Fitting a nanobody to the sulfur carrier protein ThiS

The site on ThiS, a sulfur carrier protein from Succinimonas, posed a mixed chemical problem. Exposed phenylalanines and aliphatic side chains lay beside acidic residues, so a binder had to cover greasy surface without leaving buried polar groups unpaired.

Target sequence: MKIQLNGKSVETGAGTLKALLETLPDLPEHYAVALNDEIIPKERLNAAELHEGDAVEVFSFMAGGAF

Starting nanobody: QVQLQESGGGLVQAGGSLRLSCAASGNDFSSYPMGWYRQAPGKEREFVASIFSSGLPYYADSVKGRFTISRDNAKNTVYLQMNSLKPEDTAVYYCAVLTFSSSGYVLLPDYWGQGTQVTVSS

The structures and binding outcomes here are all predictions, with no experiments behind them. Numbering is sequential along each chain, not by an antibody scheme, and residues are the binder's unless marked as the target's.

1. The first variant combined Y32N in CDR1 with F100Y and Y105F in CDR3. Tyr32 had no steady contact, Phe100 lay against target Asn6 and Lys8, and Tyr105 against target Leu5, Val10 and Leu24. With these mutations introduced, predicted affinity fell below that of the start. Tyr100 added a hydrogen bond to the target Asn6 backbone and Phe105 kept the old contacts, but Pro33 left target Phe59 and Val106 left target Leu24. No single mutation could be blamed.

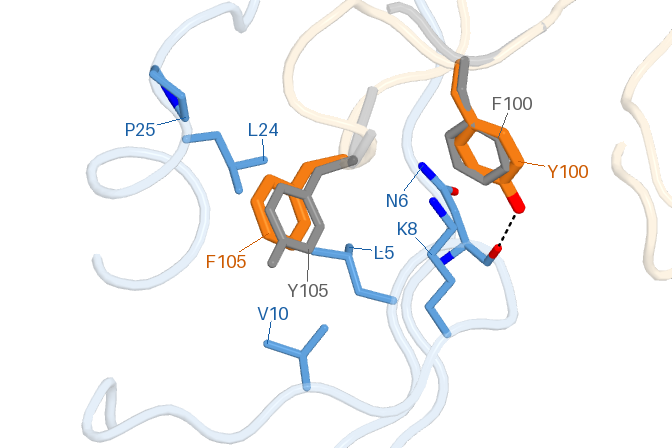
Y105F and F100Y near target Asn6, Lys8 and Leu24, with old side chains gray, new ones orange and target residues blue. Dashes in these pictures mark polar contacts in a single prediction; the description keeps to bonds found in a majority of the models.

2. L56R replaced a CDR2 leucine that rested on target Asp37 and Ile39. It left the modelled hold looser than the running best's. The complex could not be placed reliably, but the nearby aspartate apparently did not compensate for putting a charge beside the isoleucine.

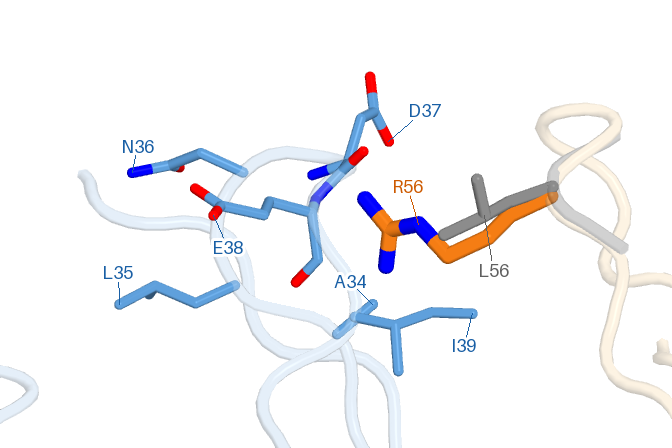
L56R, laid onto the earlier pose, near target Asp37 and Ile39.

3. S53Y, Y58I and G104V came together. In CDR2, Ser53 hydrogen-bonded to target Glu57 and Tyr58 covered target Ala32, Ile39, Phe59 and Phe61; in CDR3, the Gly104 backbone bonded to target Lys8. In silico, affinity declined sharply. With no trustworthy pose, lost bonding, lost aromatic packing and crowding all remained possible causes.

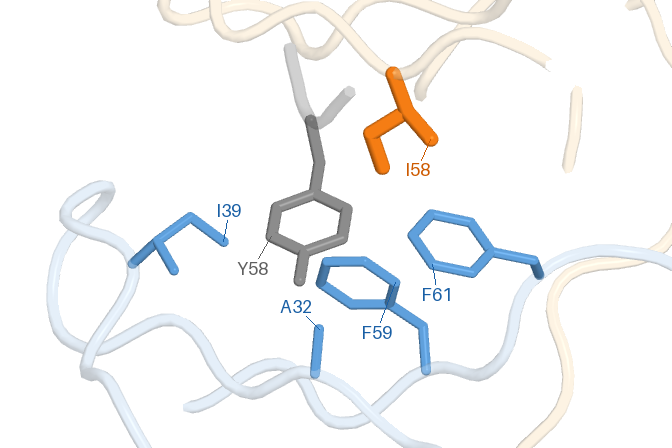
Y58I with target Ala32, Ile39, Phe59 and Phe61.

4. L108M changed a CDR3 leucine touching target Pro28 and Ser60. Here the mutation kept predicted binding about steady and was not carried forward. Methionine touched the same residues, as might be expected of a similarly sized nonpolar chain.

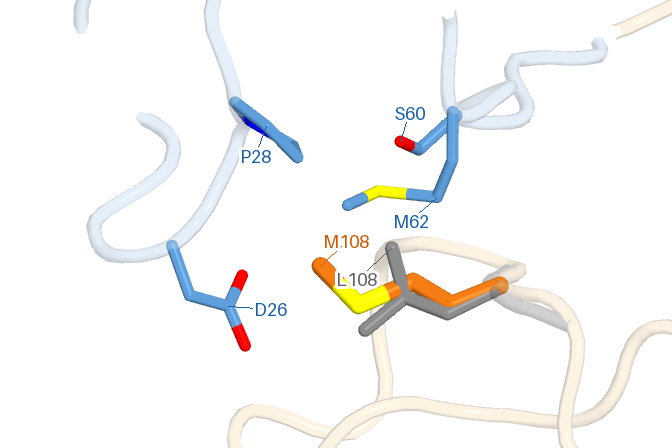
L108M beside target Pro28 and Ser60.

5. F52L altered a CDR2 ring that spanned target Ala32, Val33, Ala34, Ile39, Glu57 and Phe59. The model suggested lower affinity than before. The new geometry was uncertain, though leucine was plausibly too small to cover so broad a patch.

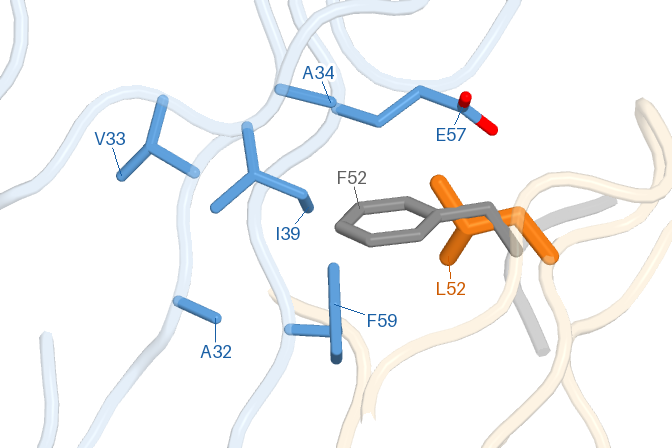
F52L with target Ala34, Ile39, Glu57 and Phe59.

6. G104L put a side chain on the glycine whose backbone bonded to target Lys8. By the prediction, it probably impaired binding. No dependable pose emerged; the loop may have needed glycine's small size or backbone freedom.

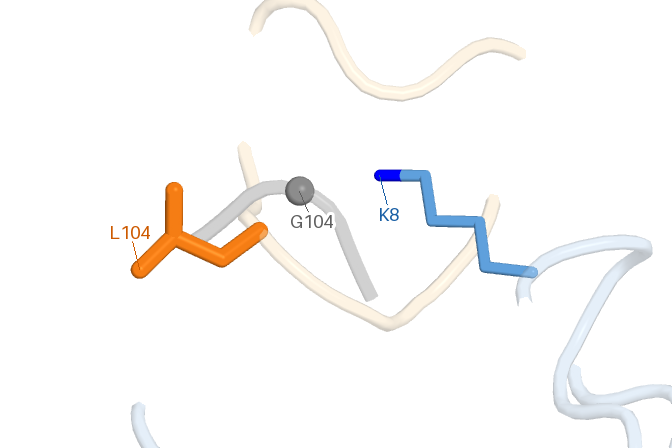
G104L next to target Lys8.

7. Y58F, S103T and L107K were combined. Tyr58 lay on the target's phenylalanine patch, Ser103 hydrogen-bonded to target Asp26, and Leu107 touched target Asn6 and Phe59 while pairing backbones with target Ser60. With all three introduced, computed affinity fell, and the start remained the running best. The pose was unresolved. A lysine against nonpolar surface could have been costly, but its effect was not isolated.

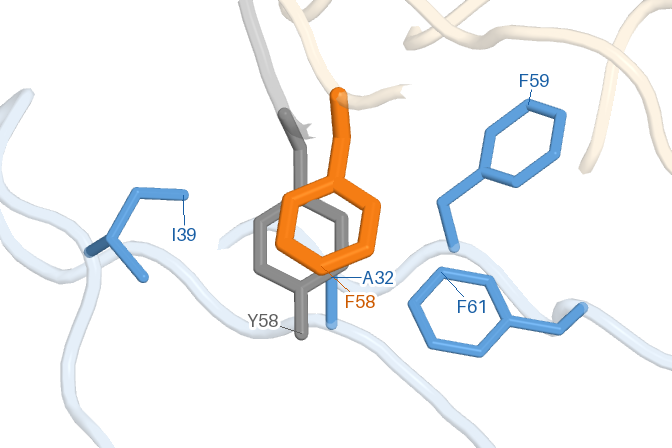
Y58F among target Ala32, Ile39, Phe59 and Phe61.

8. This variant joined P57T in CDR2 to F100Y and Y105F. Pro57 only grazed target Ile39, Phe100 met target Asn6 and Lys8, and Tyr105 met target Leu5, Val10 and Leu24. The mutations left the predicted hold far tighter, making this the running best. The pose shifted: Tyr100 touched target Asn6 and Phe59 and hydrogen-bonded to target Glu57, while Phe105 settled among target Leu24, Leu27, Pro28 and Val58 and paired backbones with target Ser60. Adding a hydroxyl near a carboxylate and removing one among nonpolar residues made chemical sense. Yet the same pair had fared worse alongside Y32N, and Thr57 made no steady contact. Releasing the proline or retaining Tyr32 may have mattered, so credit went to the combination.

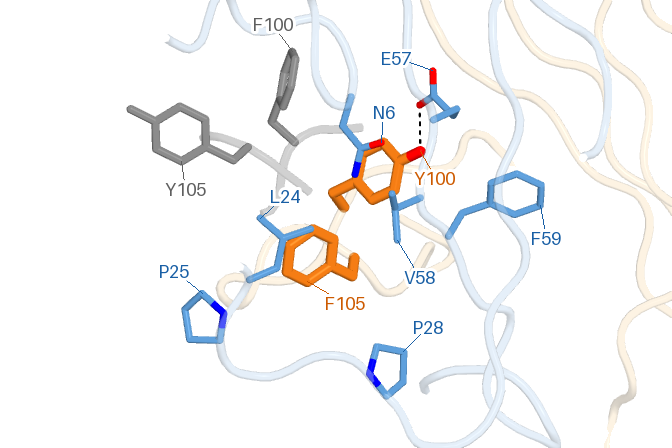
Y105F and F100Y, with the old binder laid onto the new pose, near target Leu24, Glu57 and Phe59.

9. On that background came Y100P, S103L and L108F. Tyr100 bonded to target Glu57, Ser103 now only brushed target Asp26, and Leu108 had no steady partner. In silico, affinity declined steeply relative to the running best. The pose moved again, with Leu103 on target Pro25 and Asp26, Phe108 on target Pro28 and Ser60, and Pro100 without a lasting contact. The added packing seemingly could not offset losses that included the tyrosine's contacts and Ser54's hydrogen bond to target Asp37.

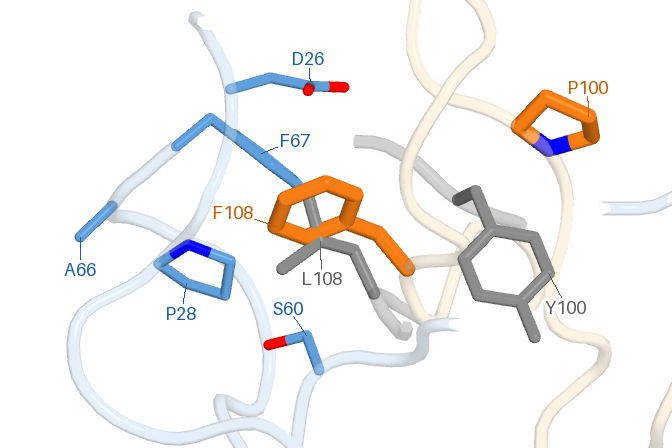
L108F and Y100P, with the old binder laid onto the new pose, near target Asp26, Pro28 and Ser60.

10. Y58F, now alone, removed the hydroxyl from the ring on target Ala32, Ile39, Phe59 and Phe61. Here it lowered predicted binding greatly. Phe58 kept those neighbours, while Leu56 lost target Phe59 and Leu107 gained a backbone bond to target Met62. The hydroxyl appeared important, but the contacts did not explain why.

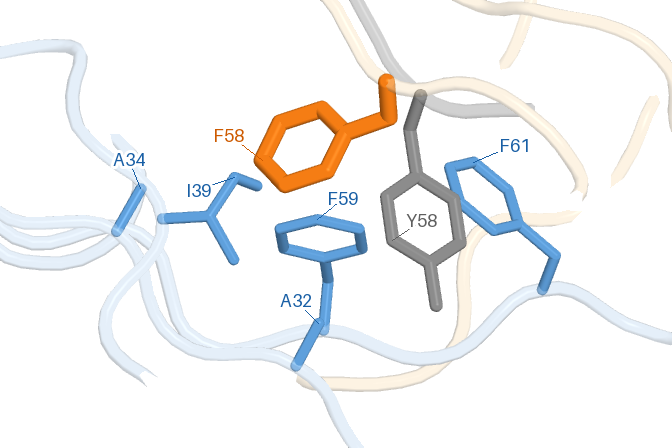
Y58F with target Ala32, Ile39, Phe59 and Phe61.

11. F105V shrank the side chain lying among target Leu24, Leu27, Pro28 and Val58. The model put affinity far lower than before. Valine kept the backbone bond to target Ser60 but no longer reached target Leu24, and Val106 lost target Pro28. This hydrophobic cluster likely needed the ring's reach.

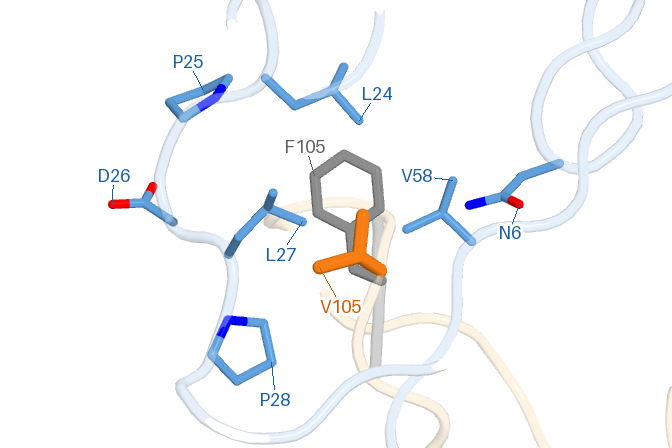
F105V among target Leu24, Leu27, Pro28 and Val58.

12. F52T, Y58W and Y100H changed three aromatics that all touched target Phe59, with Phe52 and Tyr100 also meeting target Glu57. Together they probably impaired binding severely, according to the model. No reliable pose was found. Reshaping so much packing around one phenylalanine was a plausible cause, though the contributions could not be separated.

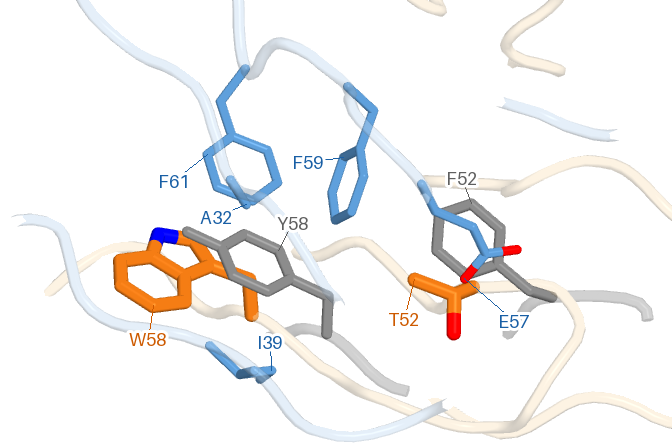
Y58W and F52T near target Ile39, Glu57, Phe59 and Phe61.

13. L108E placed a charge where leucine had no steady target contact. With it introduced, predicted affinity rose, and this variant became the running best. Glu108 lay against target Met62 and Leu107 gained a backbone bond to that residue, though Phe105 lost target Pro28. No salt bridge appeared, so glutamate may simply have suited a partly exposed position. The backbone bond was no guarantee of improvement, since Y58F had produced it too.

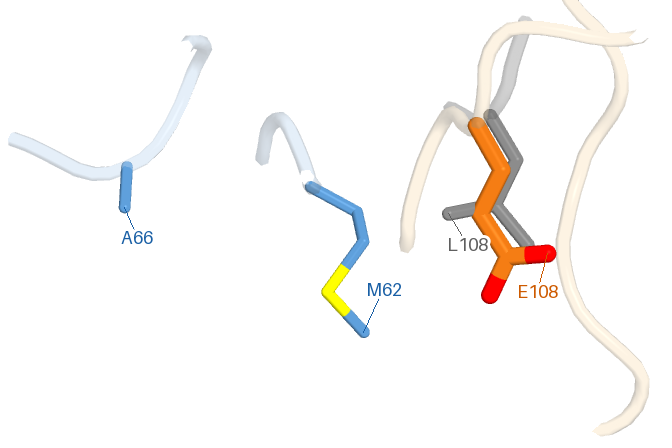
L108E near target Met62 and Ala66.

14. S31K changed a CDR1 serine with no lasting target contact. It left the computed hold about as it was and was not kept. Lysine found no partner either, consistent with a position outside the interface.

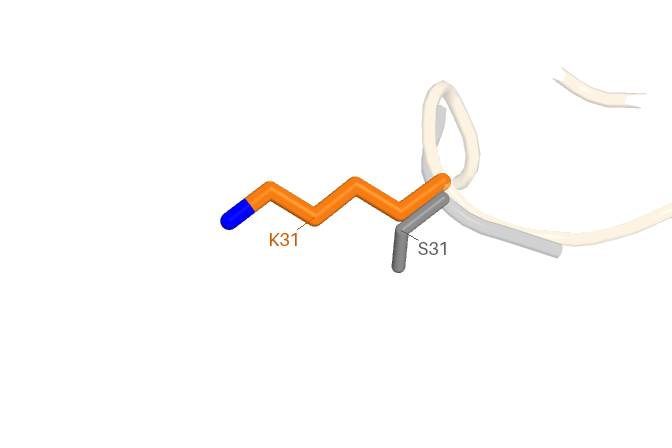
S31K, with no target residue close enough to draw.

15. S50G removed a small CDR2 side chain that touched target Phe61. In silico, affinity dropped far below the running best's. The pose was uncertain; glycine may have left a gap or made the start of CDR2 too flexible.

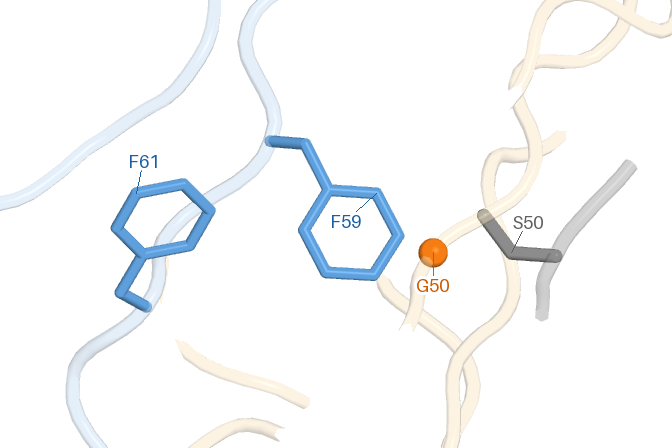
S50G beside target Phe59 and Phe61.

16. L98Y enlarged a CDR3 residue that also rested on target Phe61. Here the mutation lowered predicted binding steeply. No convincing pose resulted, and the bulkier, more polar ring may not have fitted against the phenylalanine.

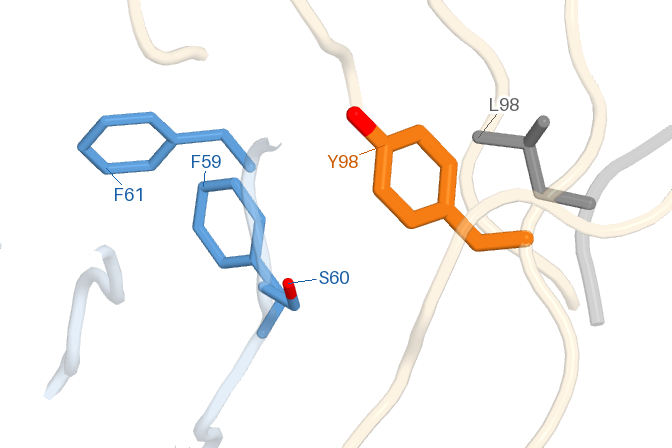
L98Y beside target Phe59, Ser60 and Phe61.

The best design overall was variant 13, carrying P57T, F100Y, Y105F and L108E. It was predicted to bind far better than the start, with moderate confidence in its interface.

Final sequence: QVQLQESGGGLVQAGGSLRLSCAASGNDFSSYPMGWYRQAPGKEREFVASIFSSGLTYYADSVKGRFTISRDNAKNTVYLQMNSLKPEDTAVYYCAVLTYSSSGFVLEPDYWGQGTQVTVSS

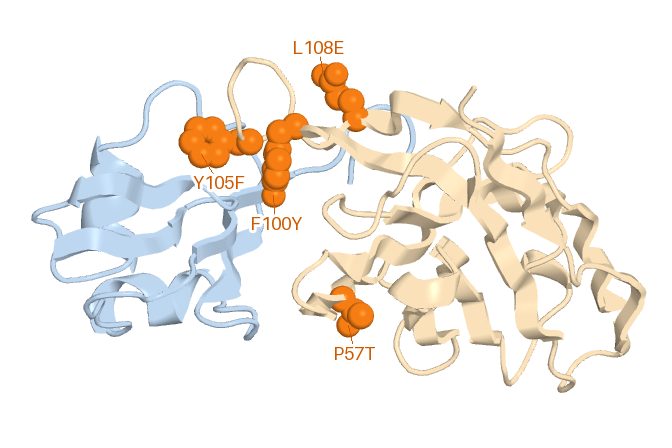
The final complex, with the target pale blue, the binder pale orange and side chains that differ from the start as orange spheres.

The predictions favored a binder that closely surrounded target Phe59 and Phe61, using aromatics at Phe47, Phe52 and Tyr58, leucines at 56, 98 and 107, and a small serine at 50. They also favored phenylalanine at 105 against target Leu24, Leu27 and Val58. In the best model, neutral hydrogen-bond donors met the acids, Tyr100 at target Glu57 and Ser54 at target Asp37, while the CDR3 backbone paired with target Ser60 and Met62 and glutamate suited position 108.

The predictions argued against removing the Tyr58 hydroxyl, shrinking Ser50 or Phe105, or putting tyrosine at 98. In the starting pose, they also disfavored leucine at 52, arginine at 56 and a bulky replacement for Gly104.